Side-chain replacements in a nanobody against a DUF1292 protein

The target is a DUF1292 domain-containing protein from Atopobiaceae: MADGLDGIEDEETTIITLNYDDGTSEECEVIGVFGHDGSDYIALGPVEDEDDVYLYRYHEGDDETFSIAEIEDDLFDSVAEAYTQIMEEATA

The starting nanobody, numbered sequentially like the target: QVQLQQSGGGLVQAGGSLRLSCAASGRNFNIIDMGWFRQAPGKEREFVGGIRWFTGETTYADSVRGRFTISRDDAKATVYLQMNSLKPEDTAVYYCATKGFLLDPDVLRLVEIWGQGTQVTVSS

All structures and effects on binding described here were computed, not measured.

The first variant combined F54→W in CDR2 with V111→F in CDR3. F54 lay against the target's I31, G32, V33 and F34 on a strand and Y83, I86 and M87 on a helix, while V111 only grazed target E64. Predicted affinity was much lower, and no reliable binding pose emerged. Tryptophan may have been too bulky for that hydrophobic site, though either replacement could have been responsible.

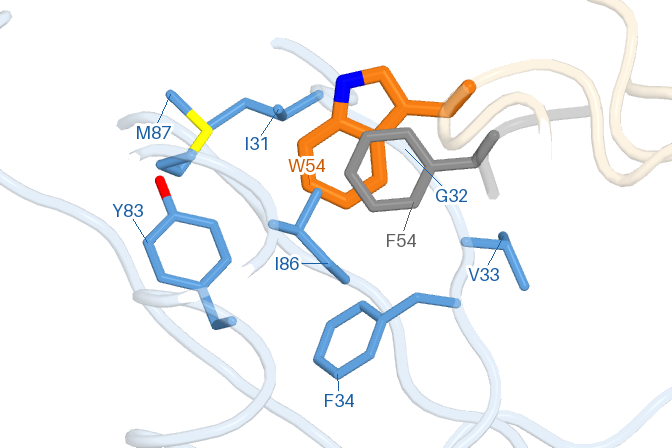
F54→W, with the old side chain in gray, the new one in orange, and target residues including F34, Y83 and M87 in blue. These views use one predicted model apiece and draw its polar contacts as dashes; the discussion ignores those that don't recur across predictions.

The next variant paired F54→M, at the same hydrophobic site, with R109→H in CDR3, where the arginine formed a salt bridge with target E64. The calculation strongly disfavored it and could not place the nanobody with confidence. Methionine lacks a flat ring and histidine is mostly uncharged, so both contacts may have suffered.

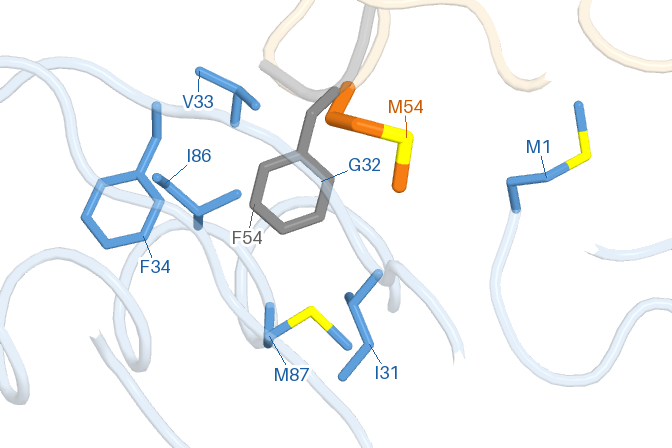
F54→M laid onto the earlier pose, near target V33, F34, I86 and M87.

F101→L was tried alone. This CDR3 phenylalanine touched the target's V30, V33, I42, Y58 and F66. The replacement was predicted to impair binding. Leucine kept only the contact with F66, and the nanobody's L108 also lost touch with target T14. The smaller side chain apparently could not span the patch.

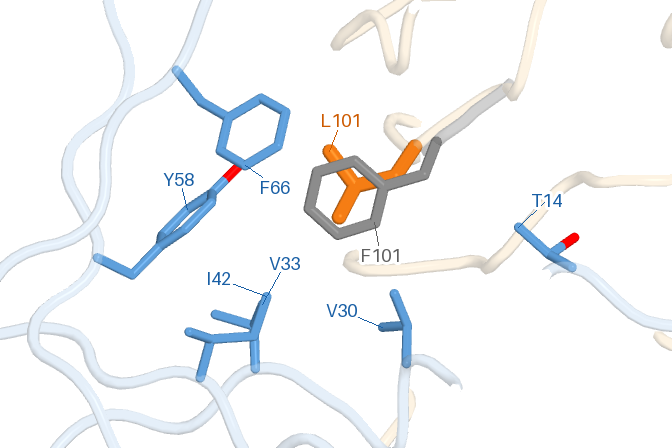
F101→L among target V30, V33, I42, Y58 and F66.

F54→N was then combined with L103→F. F54 occupied the site between strand and helix, whereas L103 in CDR3 merely brushed target I15. Predicted affinity fell sharply, and the pose was uncertain. A polar amide is a poor match for hydrophobic surroundings, which made F54→N the likelier cause.

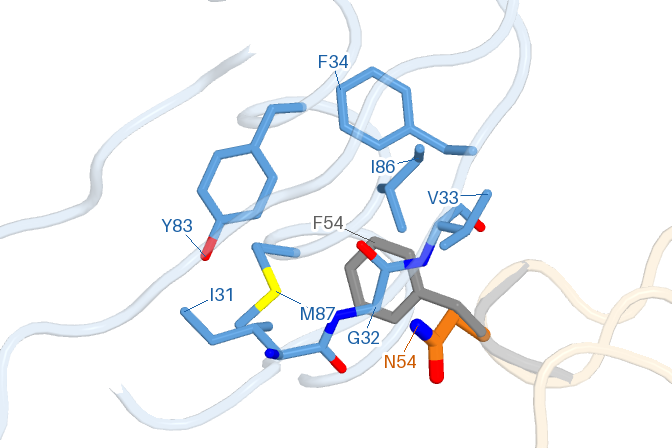
F54→N laid onto the earlier pose, near target I31, F34, Y83 and I86.

Another variant carried N28→H in CDR1 and T55→Y in CDR2. N28 skimmed the target's E12, T13 and T14, and T55 rested on its F34 and I86. The pair was expected to reduce affinity. No dependable pose was found, so crowding by the tyrosine could not be distinguished from a disturbance of CDR1.

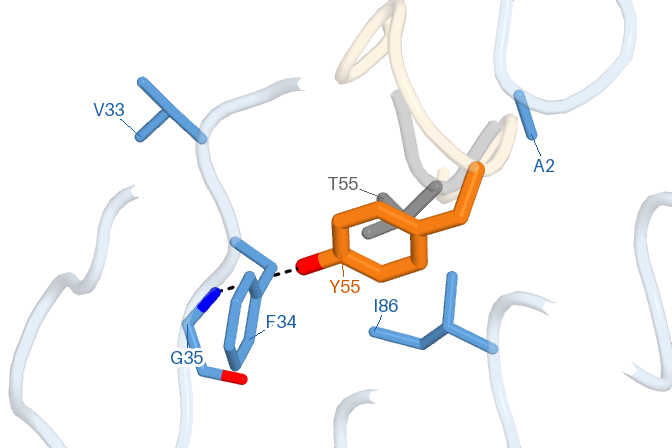
T55→Y near target V33, F34, G35 and I86.

N30→F replaced a CDR1 asparagine that touched target T14 and V30, hydrogen bonding to T14 through the main chain and to the backbone of V30. It was disfavored by the calculation. The nanobody adopted another pose, with F30 against target A80, E81 and T84. A phenyl ring cannot donate a hydrogen bond to the target's backbone, which may have undermined the original arrangement.

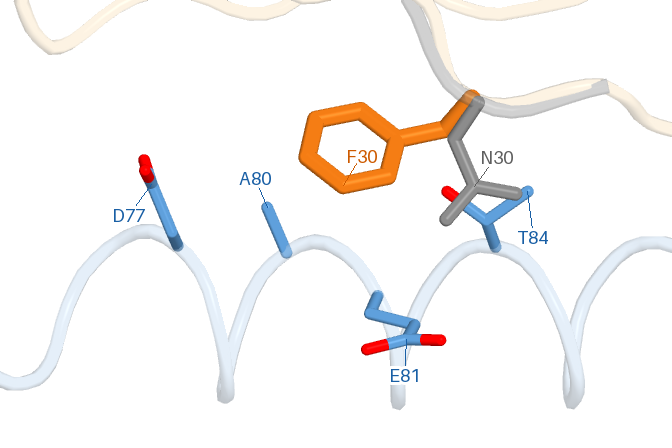
N30→F, with the old binder laid onto the new pose, near target A80, E81 and T84.

L103→W and R109→H came together, altering the light contact with target I15 and the salt bridge to target E64. Predicted affinity was essentially unchanged, and the starting sequence remained the best design so far. The pose differed, however: W103 lay on target F76, D77 and A80 and hydrogen bonded to D77, while H109 hydrogen bonded to target D52. These contacts perhaps compensated for those given up, but they said little about the original site.

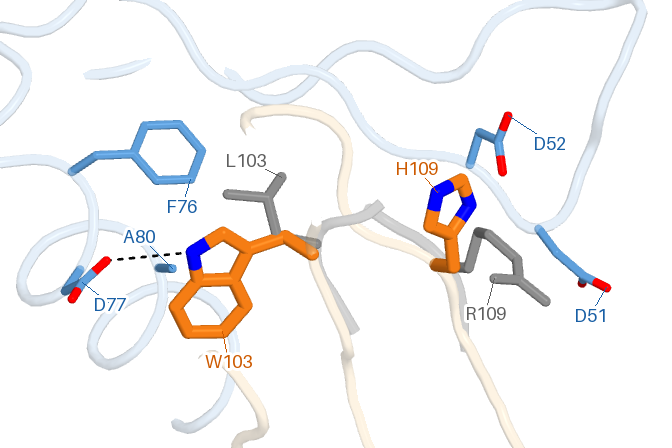
L103→W and R109→H, with the old binder laid onto the new pose, near target D52, F76, D77 and A80.

The following variant combined R27→N in CDR1 with R52→I in CDR2. R27 had no lasting contact with the target, while R52 touched its V33 and formed a salt bridge with its D40. The calculation was about indifferent, and the pair was not kept. N27 remained free, and I52 met target E88 and A92 in a different pose. The lost salt bridge may have helped orient the nanobody.

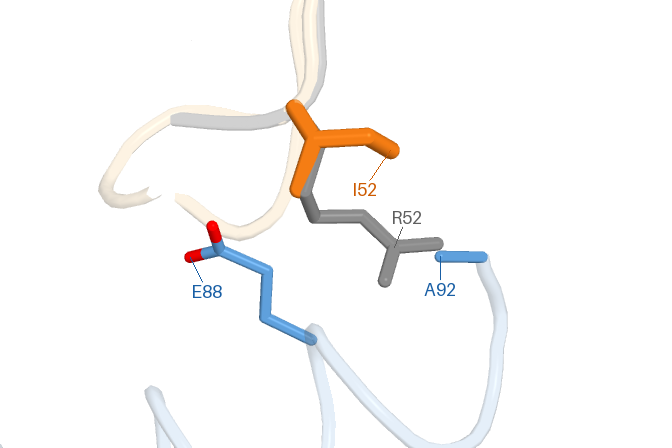
R52→I, with the old binder laid onto the new pose, near target E88 and A92.

F29→T in CDR1 was paired with F54→Y. F29 hardly reached target T14, whereas F54 was surrounded by the target's hydrophobic side chains. Binding was predicted to be severely impaired, with no trustworthy pose. The added hydroxyl might have lacked room or a partner, but F29 could equally have been supporting its own loop.

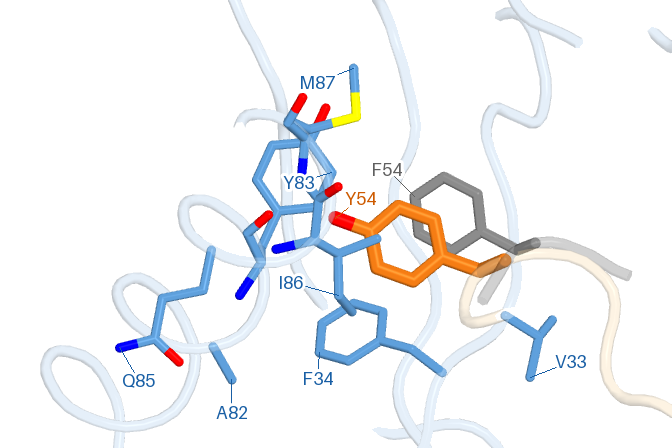
F54→Y laid onto the earlier pose, near target F34, Y83, I86 and M87.

F54→V came with K99→R, changing both the ring between strand and helix and a CDR3 lysine that formed a salt bridge with target E60. Predicted affinity was lower, and the placement was again unreliable. Arginine preserves the charge, so the more plausible cause was valine being too short to fill the site.

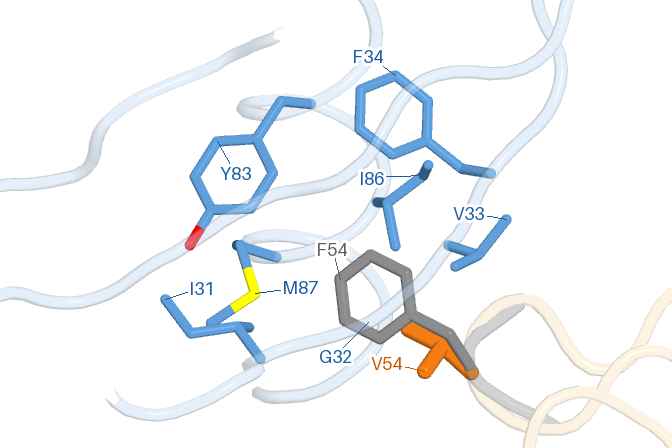
F54→V laid onto the earlier pose, near target V33, F34, Y83 and I86.

I32→N changed a single CDR1 residue that rested against target V33. This was expected to reduce affinity greatly, and the model settled on no convincing pose. The contact was modest, but a polar group there may have disrupted the hydrophobic cluster around V33, which the nanobody's F54 and F101 also touched.

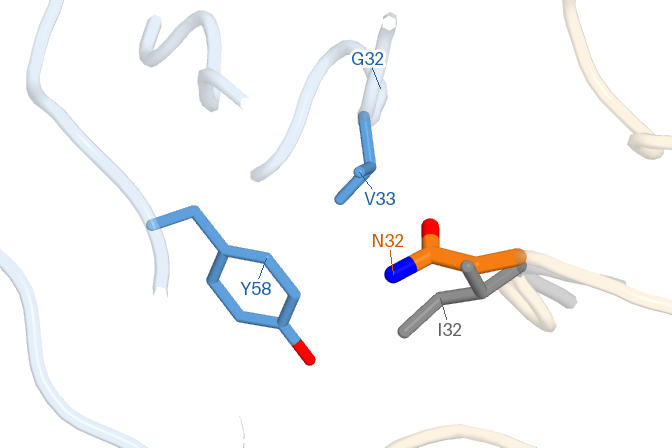
I32→N laid onto the earlier pose, near target G32, V33 and Y58.

N28→G removed the side chain from a residue only loosely in touch with target E12, T13 and T14. The calculation disfavored it heavily and gave no secure pose. Such light contacts did not explain the loss. Asparagine may have helped shape CDR1, which would also fit the earlier variant containing histidine there.

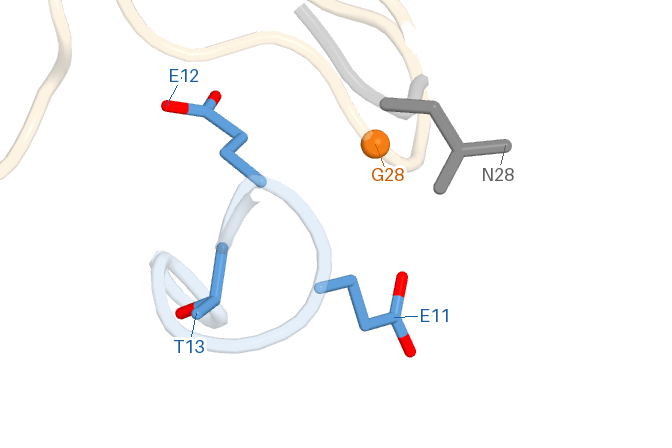
N28→G near target E11, E12 and T13.

Two CDR3 replacements followed, L103→Y and E112→D. L103 just reached target I15, and E112 made no persistent contact. Predicted affinity was higher, and this variant became the best design so far. Y103 lay against both T14 and I15 of the target, while D112 stayed unengaged and the nanobody's N30 lost its packing against target V30. The ring's broader coverage of the strand was a plausible reason, although an indirect effect of D112 could not be excluded.

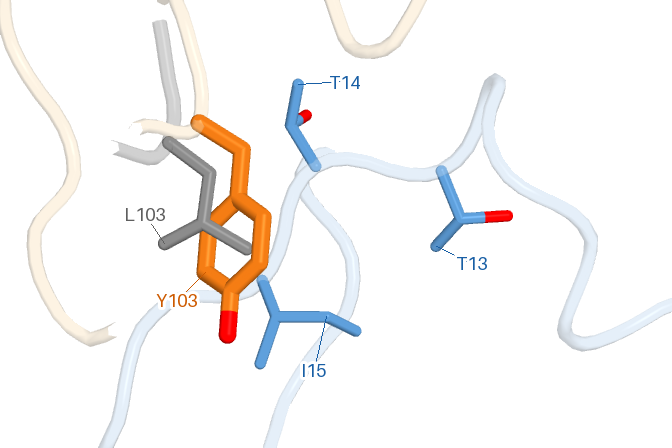
L103→Y beside target T13, T14 and I15.

On that background came N30→K. The asparagine now touched target T14 and hydrogen bonded to the backbone of target V30. Lysine was predicted to improve binding and was carried forward. It lay along the target's T14, V30 and I31 and hydrogen bonded to the backbone of both V30 and I31. Elsewhere, F101 lost its packing against target V33, and L110 against target E64. Unlike phenylalanine, lysine offers a flexible hydrocarbon stem ending in a hydrogen-bond donor, which probably suited this strand, and its charge may have helped against so acidic a target.

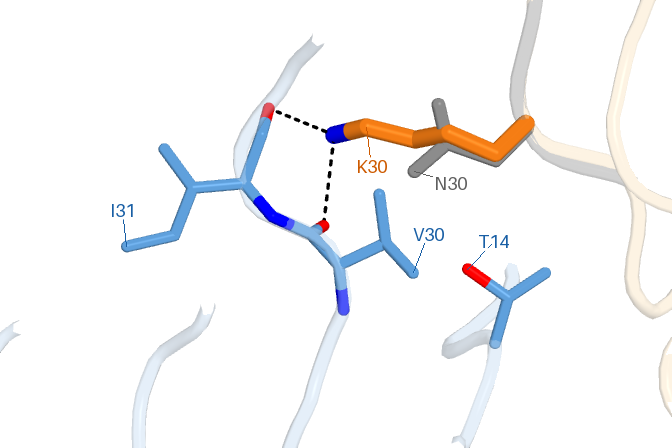
N30→K beside target T14, V30 and I31.

Y103→R then replaced the tyrosine lying on target T14 and I15. Predicted affinity dropped far below that of the best design so far. The nanobody moved to another pose, where R103 touched target F76 and formed a salt bridge with D77. Arginine seemed a poor substitute for the ring on this uncharged stretch of strand, so adding positive charge was not sufficient in itself.

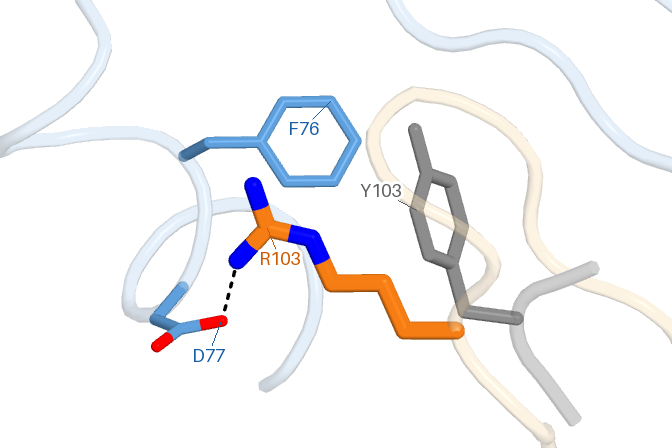
Y103→R, with the old binder laid onto the new pose, near target F76 and D77.

R27→T was combined with L108→F. R27 now grazed target D10, and L108 in CDR3 touched target T14 and F66. The pair was predicted to impair binding. T27 made no stable contact, while F108 kept the leucine's partners and added target I16 and V30. Those extra contacts did not account for the outcome; the ring may have fitted awkwardly, or the arginine's attraction to the acidic target may have been missed.

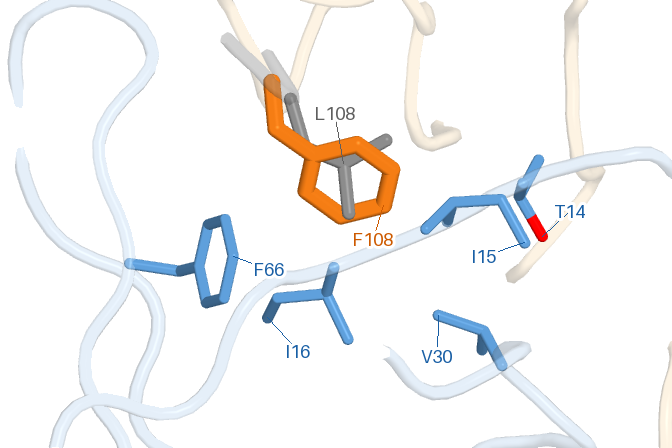
L108→F among target T14, I16, V30 and F66.

F101→G removed the ring that sat against target V30, I42, Y58 and F66. It was strongly disfavored by the calculation, and the pose could not be defined reliably. Glycine presumably left the patch uncovered and loosened CDR3, extending the trend seen with leucine.

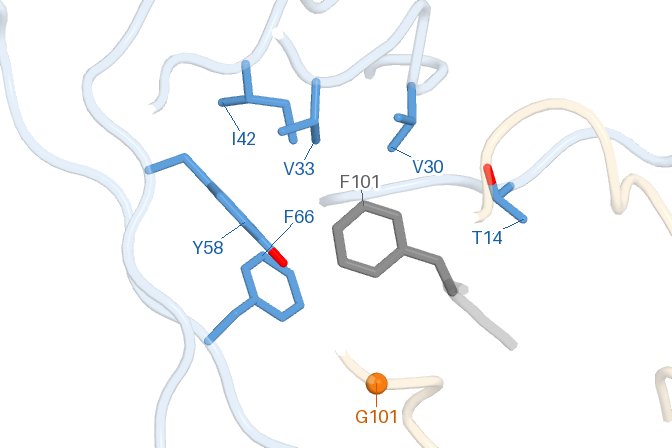
F101→G laid onto the earlier pose, near target V30, I42, Y58 and F66.

The best design overall carried N30→K, L103→Y and E112→D. Its predicted affinity was much higher than that of the starting nanobody, with moderate confidence in the modelled interface.

Its sequence was: QVQLQQSGGGLVQAGGSLRLSCAASGRNFKIIDMGWFRQAPGKEREFVGGIRWFTGETTYADSVRGRFTISRDDAKATVYLQMNSLKPEDTAVYYCATKGFLYDPDVLRLVDIWGQGTQVTVSS

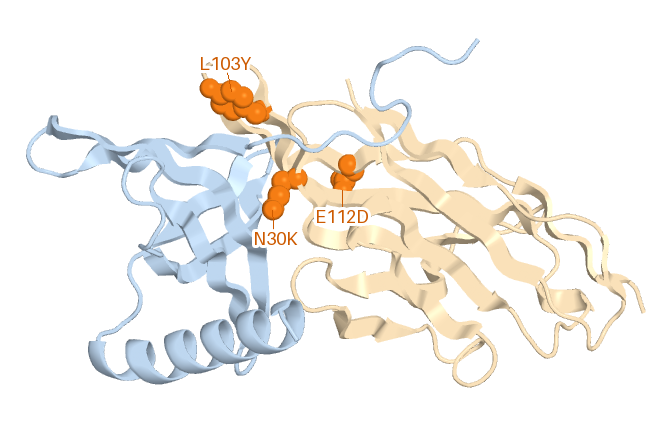
The final complex, with the target in pale blue, the nanobody in pale orange and the side chains that differ from the start as orange spheres.

For this target, the predictions favored phenylalanine at two nanobody positions: 101, covering target V30, I42, Y58 and F66, and 54, between the target's I31–F34 strand and its Y83, I86 and M87. Every variant altering F54 was disfavored, although each carried a second replacement. Around these rings, the calculation preferred hydrophobic I32 against target V33, a long hydrogen-bond donor at 30 reaching the target's V30 and I31 backbone, and tyrosine at 103, gained together with D112, over target T14 and I15. The favored design also kept L108 and L110 against target F66, and salt bridges from R52, K99 and R109 to target D40, E60 and E64, though none of these was tested alone. The predictions argued against shrinking F101, making position 32 polar, or placing glycine at 28, phenylalanine at 30 or arginine at 103.